User: A tyrosine sits on a strand of the target, a DUF3219 domain-containing protein from Planococcus, and a nanobody is modelled against it. These are the sequences, each numbered sequentially rather than by an antibody scheme.

Target: MSEIIQLNGRRIETDQLELRSLADGRRQISCDFKVTSDAYHDIAVLLYEMNFRVALPAKDQEFDAVISNYFTDTTNLYKGNEVADYHLELTELAST

Starting nanobody: QVQLVESVGGLVQPGDSLRLSCAASGPTYDIHTWAWFRQVPGKEREFVSHINLLGQTLYADSVEGRFTISRDSAKRTVYLQMNTLAPEDTAAYYCAASRRNFYGNTDEPMFDSWGQGTLVTVSS

In silico complex, binder last:
Amino acid sequence: MSEIIQLNGRRIETDQLELRSLADGRRQISCDFKVTSDAYHDIAVLLYEMNFRVALPAKDQEFDAVISNYFTDTTNLYKGNEVADYHLELTELAST
Amino acid sequence: QVQLVESVGGLVQPGDSLRLSCAASGPTYDIHTWAWFRQVPGKEREFVSHINLLGQTLYADSVEGRFTISRDSAKRTVYLQMNTLAPEDTAAYYCAASRRNFYGNTDEPMFDSWGQGTLVTVSS
Repeated sequence: MSEIIQLNGRRIETDQLELRSLADGRRQISCDFKVTSDAYHDIAVLLYEMNFRVALPAKDQEFDAVISNYFTDTTNLYKGNEVADYHLELTELAST
Repeated sequence: QVQLVESVGGLVQPGDSLRLSCAASGPTYDIHTWAWFRQVPGKEREFVSHINLLGQTLYADSVEGRFTISRDSAKRTVYLQMNTLAPEDTAAYYCAASRRNFYGNTDEPMFDSWGQGTLVTVSS
């Protein structure tokens, strides 16, 4: 059963979502998700934004975060009819 | 298999600028993330910068604001513009390439191909 993350309201089904606290009290999310060739452009646009209002409905959590890490496998989604694995990490923005 | 060739480095004075380039030959259509690393003699190789498929860049703290990574996909080339060079920047500079699109990872195993390195010396 997958867990939903919302990035600026956009819903993504994820695998292995983890929420942890850093030493300074900031929250950090790591998760995996699959991206199809059809979804590639929409996900690329989302990743360009870098900063998000993040919601985890299943955990009743909501906060602002920035992408701190992501990577894909070597699948070329431009070729069509492909599915790639993405890994995403988000770190809560520190208050100034 | 991808082969990476860095431009010739050089000897420069403090405050000078230098632009390095690294050209790929072979199947370069698979390169999604480019990076620069450097190694001071006797020390571990360290991350300098990367640029990914989406154009997102990352810099080591020691070079941010002074160095700029860029790429030219048509020329299959990555660049490192190094401004305000200081003696601490003296090192062998290596380009690296990965077939993965990523951001935030600075670990050497993320990269599939490496250049031979080019020496940049900033006189003291």

How do they meet?

Expert: The structures are computed, so every effect on binding is a prediction too. That tyrosine is target Tyr70. The nanobody's CDR3 runs along its strand, while CDR2 reaches its side chain and a neighbouring helix. Each variant mutates the nanobody and is compared with the best design so far.

User: Assume Leu54Asn/Asn105Glu is introduced. Is binding predicted to drop?

Expert: Yes, it is predicted to drop. Leu54 in CDR2 rests against target Leu47 and Tyr48, and Asn105 in CDR3 grazes target Asn69. The variant has no reliable pose. A polar residue may suit that greasy helix poorly, but either mutation could be responsible.

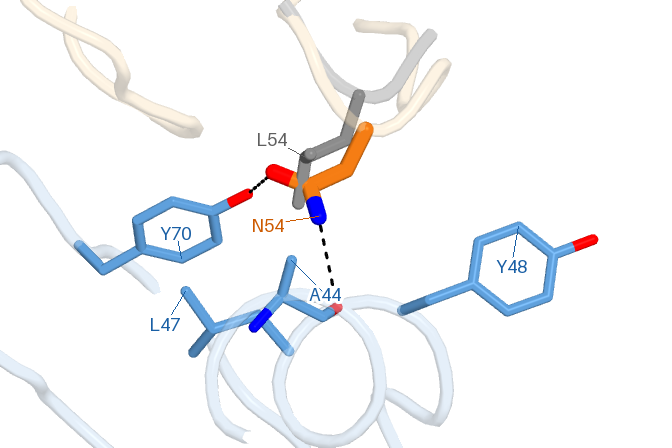
Leu54Asn near target Leu47 and Tyr48, with the old side chain gray, the new one orange and target residues blue. In every panel, a dashed line is a polar contact in that particular model; the discussion ignores those that don't recur across predictions.

User: What does Arg100Ser do to predicted affinity?

Expert: It lowers it sharply. Arg100 in CDR3 lies against target Phe71, and with serine the model finds no convincing placement. Serine is probably too short to cover that surface.

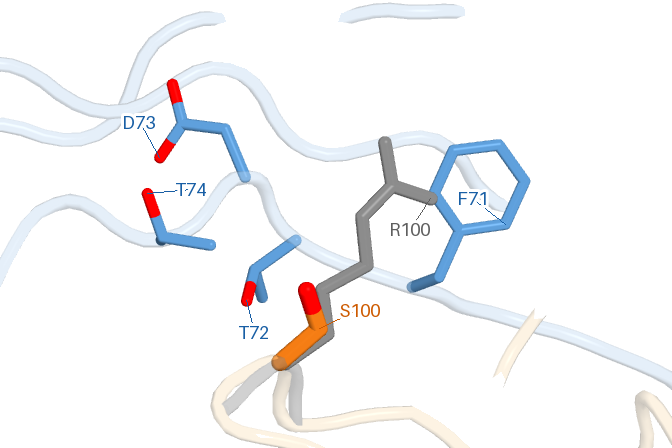
Arg100Ser, overlaid on the earlier pose, near target Phe71 and Thr72.

User: Does Tyr103Ile disrupt the modelled association?

Expert: Yes, severely. Tyr103 in CDR3 nestles against target Met50, Ser68 and Tyr70, and pairs backbone to backbone with Tyr70. Isoleucine leaves the pose uncertain, perhaps because a short, branched chain cannot replace a broad ring.

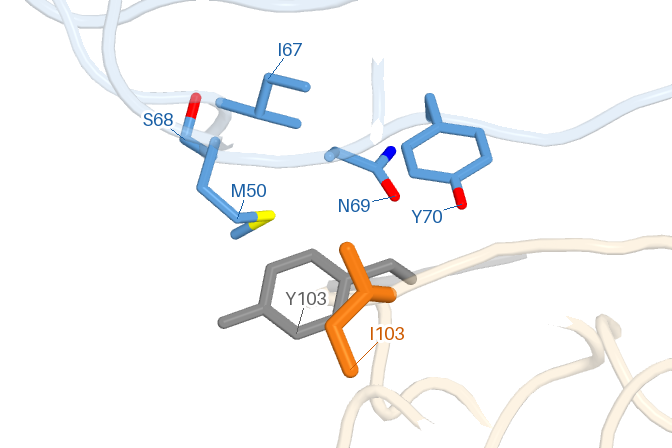
Tyr103Ile beside target Met50, Ser68 and Tyr70.

User: Tag the Asn52Trp prediction: better, worse or tie.

Expert: Worse, by a wide margin. Asn52 in CDR2 hydrogen-bonds to target Tyr70. The variant does not dock convincingly, and the bulky indole plausibly crowds a spot suited to a small polar group.

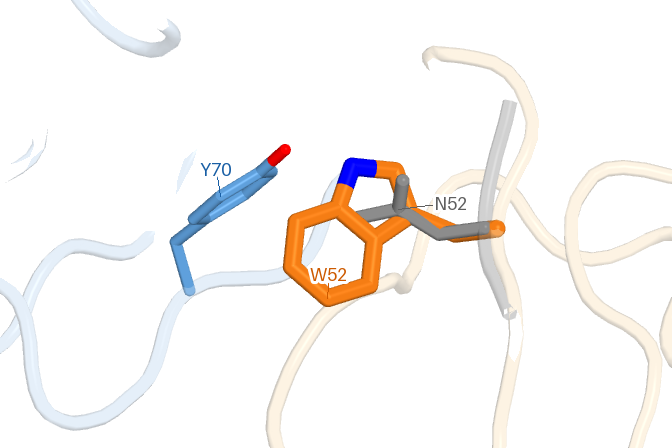
Asn52Trp, overlaid on the earlier pose, beside target Tyr70.

User: Suppose His32Arg goes in. Is binding expected to weaken?

Expert: No, it is expected to strengthen. His32 in CDR1 has no stable contact, whereas arginine leans on target Thr74 and hydrogen-bonds to the backbones of Thr74 and Thr75. Its length and hydrogen-bond donors seem to suit that loop. This becomes the best design so far.

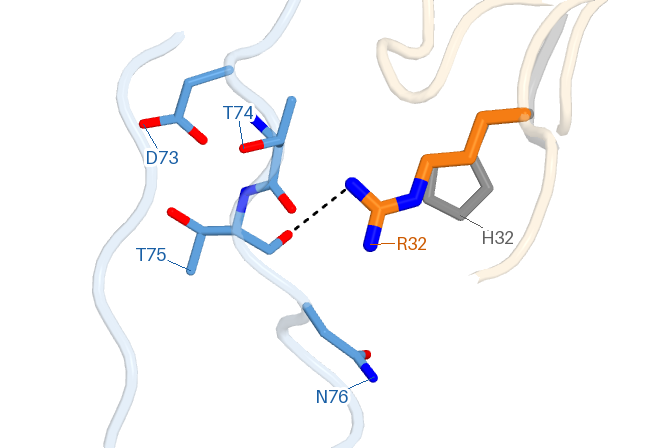
His32Arg at the target loop spanning Asp73 to Asn76.

User: How does Arg32Thr change the computed affinity?

Expert: It lowers it. Threonine loses arginine's hold on target Thr74 and Thr75, and nanobody Arg99 also loses its contact with Thr74. That supports reach as the explanation, and Arg32 stays.

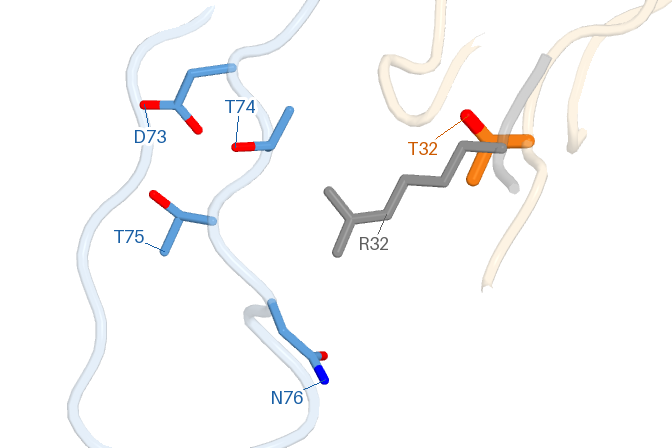
Arg32Thr near target Thr74 and Thr75.

User: Is Arg32Tyr/Tyr103Ile predicted to disrupt association?

Expert: Yes, badly. It replaces both the arginine bonded to the target loop and the ring against target Met50 and Tyr70, and no dependable pose emerges. Tyr103Ile is already damaging alone, so this says little about tyrosine at 32.

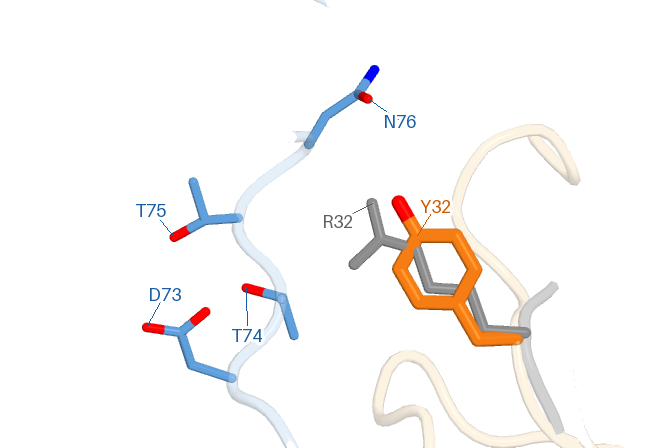
Arg32Tyr, overlaid on the earlier pose, near target Thr74 and Thr75.

User: Is Asn101Leu predicted to be better, worse or a tie?

Expert: Better. Asn101 in CDR3 hydrogen-bonds to target Thr72 through its backbone. Leucine keeps those bonds and adds packing against target Tyr70, so the gain probably comes from nonpolar contact with the ring. It joins Arg32 in the best design so far.

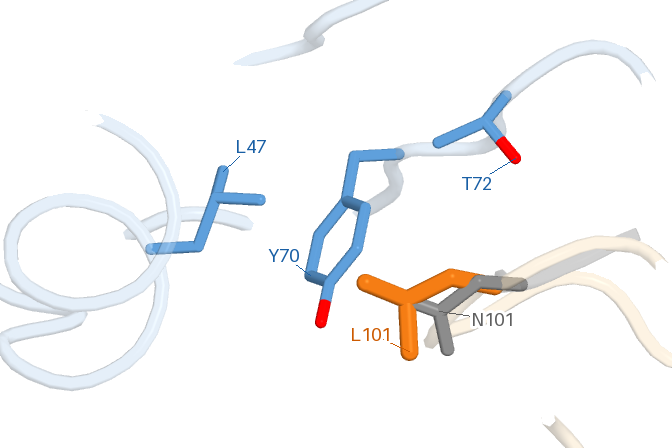
Asn101Leu beside target Leu47, Tyr70 and Thr72.

User: Assume Arg100Lys/Tyr103Phe is introduced. Does predicted binding fall?

Expert: Yes, steeply. By now Arg100 hydrogen-bonds to the backbone of target Thr72 and rests on Asp73, while Tyr103 holds its place by Tyr70. The variant has no trustworthy pose. Keeping the charge and the ring is not enough, though the missing guanidinium and hydroxyl cannot be judged separately.

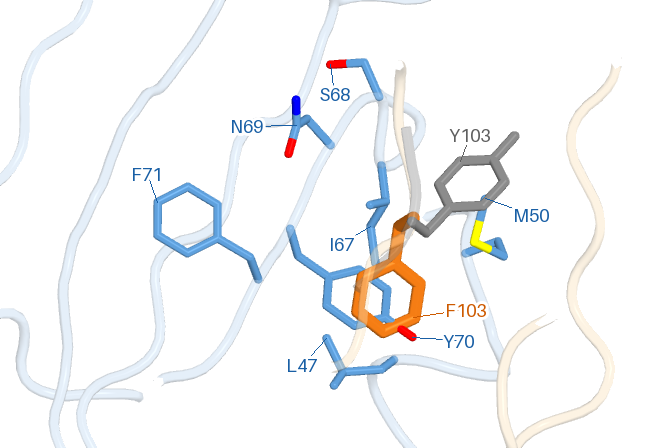
Tyr103Phe, overlaid on the earlier pose, near target Met50, Ser68 and Tyr70.

User: What does Asp30Tyr/Phe102Trp do to modelled affinity?

Expert: It lowers it greatly. Asp30 in CDR1 hydrogen-bonds to target Asn76, while tyrosine finds no lasting partner. In CDR3, tryptophan meets target Phe71 as phenylalanine does. Nanobody Arg99 also loses target Thr74, and Arg100 its bond to Thr72. Either mutation could be loosening that end of the interface.

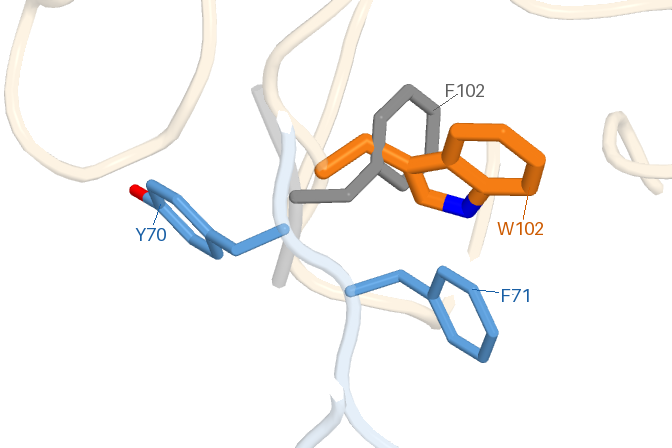
Phe102Trp beside target Tyr70 and Phe71.

User: With Arg32 and Leu101 in place, does Tyr103Ile disrupt the predicted association?

Expert: Yes, severely again. Without the ring against target Met50, Ser68 and Tyr70, the placement is unresolved. The gains elsewhere apparently cannot compensate.

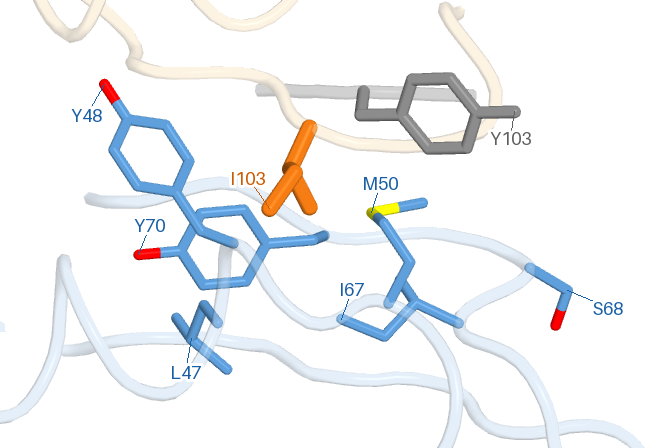
Tyr103Ile near target Met50, Ser68 and Tyr70.

User: Tag the prediction for Arg100Gly/Gly104Leu: better, worse or tie.

Expert: Much worse. Arg100 engages target Thr72 and Asp73, and Gly104 in CDR3 brushes target Ser68 and Asn69. No reliable pose remains. Losing arginine may be enough, although leucine could also crowd the strand.

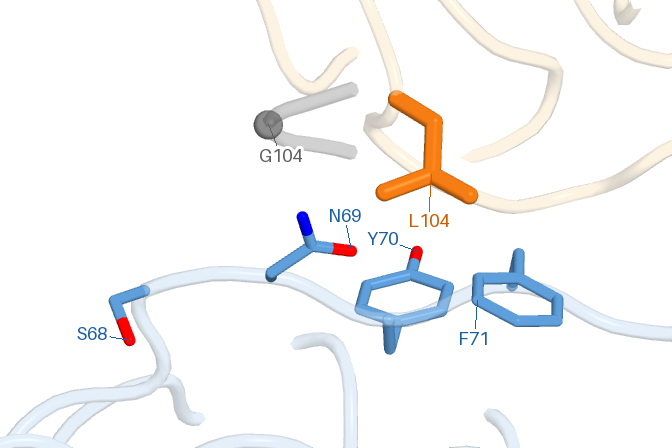
Gly104Leu, overlaid on the earlier pose, near target Ser68 and Asn69.

User: Suppose Arg99Ile/Tyr103Ala is made. Is binding predicted to drop?

Expert: Yes, a long way. Arg99 in CDR3 rests on target Thr74, Tyr103 covers the patch by target Met50, and the variant finds no convincing fit. Alanine would leave that patch bare, but the two effects are entangled.

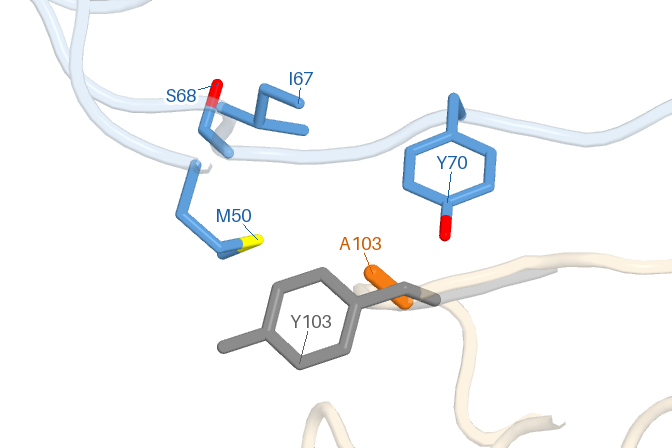
Tyr103Ala near target Met50, Ser68 and Tyr70.

User: What happens to predicted affinity with Leu53Met?

Expert: It falls sharply. Leu53 in CDR2 only skims target Tyr40, whereas methionine packs against target Tyr78. These contacts do not explain the loss.

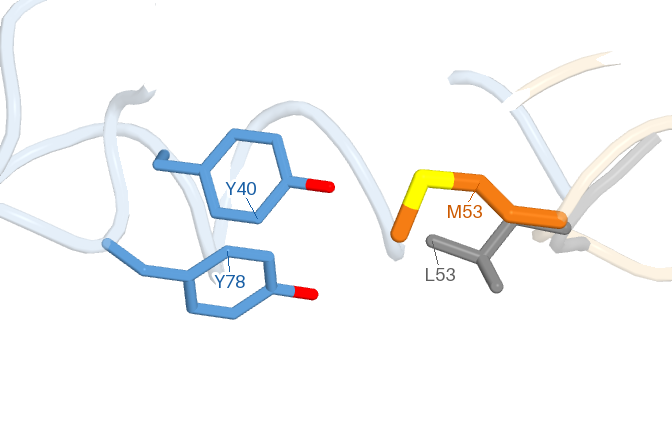
Leu53Met with target Tyr40 and Tyr78.

User: Does Tyr103Arg disrupt the computed association?

Expert: Yes, drastically. The ring against target Met50, Ser68 and Tyr70 gives way to a flexible, charged chain, and the pose becomes uncertain. Together with isoleucine, this suggests that neither length nor greasiness substitutes for tyrosine's shape.

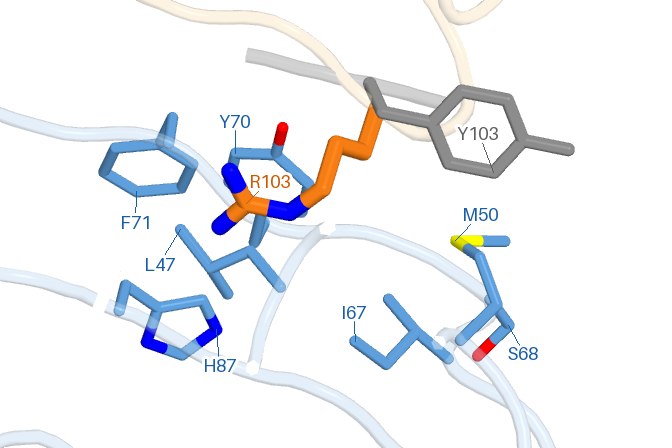
Tyr103Arg, overlaid on the earlier pose, near target Met50, Ser68 and Tyr70.

User: Better, worse or tie: how is Gln56Val expected to fare?

Expert: Far worse. Gln56 in CDR2 bridges helix and strand, hydrogen-bonding to the backbone of target Leu47 and to Tyr70, which it also lies against. Valine's side chain can form neither bond, which probably explains why no dependable pose appears.

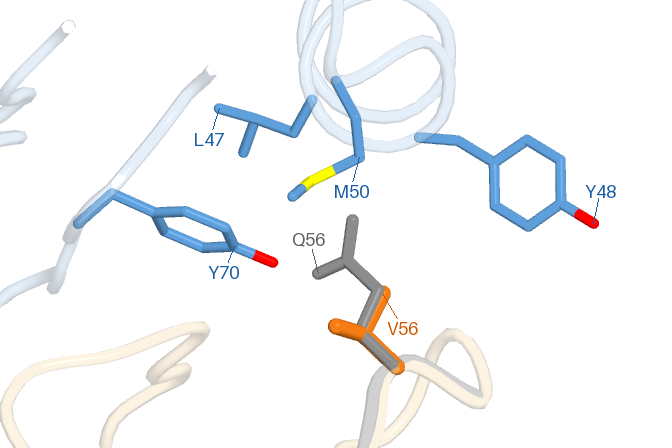
Gln56Val, overlaid on the earlier pose, near target Leu47 and Tyr70.

User: Assume Leu101Ile is introduced. Is binding expected to drop?

Expert: Yes, a large drop is expected. Isoleucine keeps the packing on target Tyr70 and the bonds to Thr72, so the contacts do not account for it. Branching next to the backbone may fit less comfortably, but that is a guess.

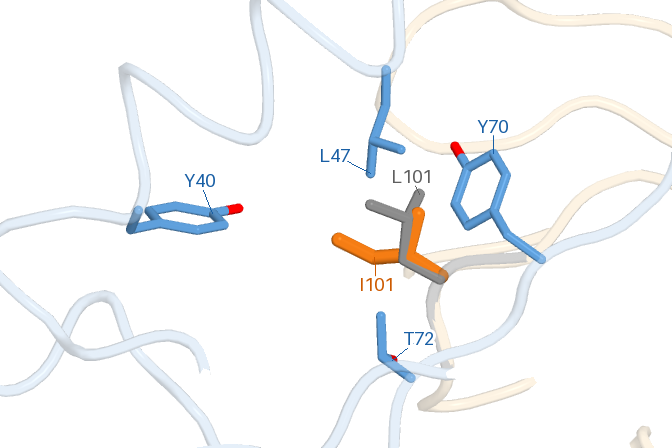
Leu101Ile beside target Tyr70 and Thr72.

User: What does Ile31Phe/Phe102Met do to predicted affinity?

Expert: It raises it. Position 31 in CDR1 has no persistent target contact before or after, and Met102 lies against target Phe71 as Phe102 does. Methionine may mould to the ring better, or Phe31 may steady its own loop, but neither can be credited alone. Both enter the best design so far.

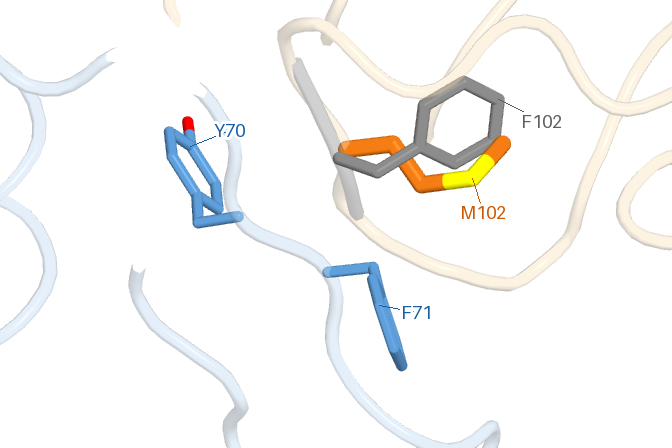
Phe102Met beside target Tyr70 and Phe71.

User: Is Leu101Gly/Tyr103Ser predicted to disrupt association?

Expert: Yes, severely. Both original side chains press on target Tyr70, and both backbones pair with the target strand. The variant has no reliable pose, suggesting that backbone pairing needs side-chain packing to support it.

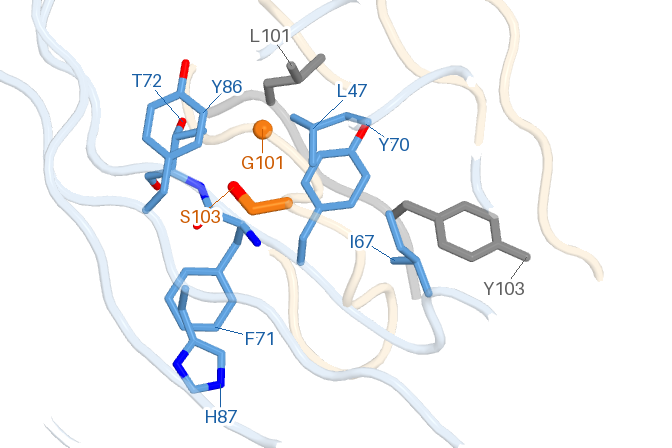
Leu101Gly/Tyr103Ser, overlaid on the earlier pose, near target Tyr70, Phe71 and Thr72.

User: Which design comes out best overall?

Expert: The one carrying Ile31Phe/His32Arg/Asn101Leu/Phe102Met. It is predicted to bind far better than the start, with a confidently modelled interface.

Final nanobody: QVQLVESVGGLVQPGDSLRLSCAASGPTYDFRTWAWFRQVPGKEREFVSHINLLGQTLYADSVEGRFTISRDSAKRTVYLQMNTLAPEDTAAYYCAASRRLMYGNTDEPMFDSWGQGTLVTVSS

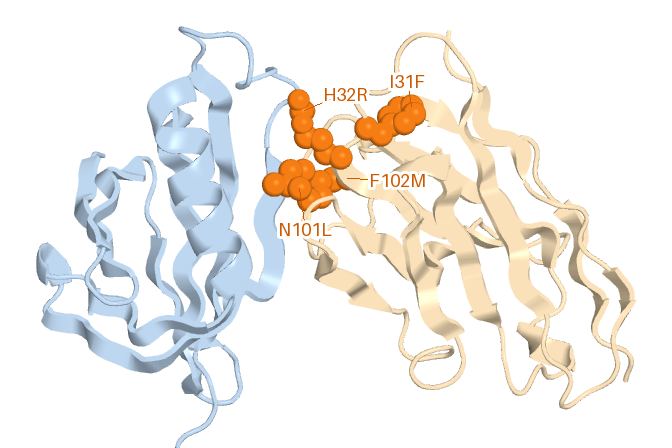
The final complex, with the target pale blue, the nanobody pale orange and the side chains that differ from the start as orange spheres.

User: What does this target want from a binder?

Expert: The predictions favor a CDR3 that pairs its backbone with target Tyr70 and Thr72 and surrounds Tyr70 with well-fitted side chains: leucine at nanobody position 101, tyrosine at 103, and the polar Asn52 and Gln56 from CDR2. Nonpolar Leu54 covers the target helix, while Met102 and Met110 cover target Phe71.

At the target loop from Asp73 to Thr75, they favor long arginines. Nanobody Arg99 and Arg100 hold it in the final model. Arg32 improves predicted binding when introduced, although its contacts are not among the final ones.

They argue against replacing Tyr103, shortening Arg100 or Arg32, putting bulk at 52 and removing the amide at 56. Even Leu101Ile and Leu53Met are predicted to cost heavily, so similar chemistry is no guarantee of a similar fit.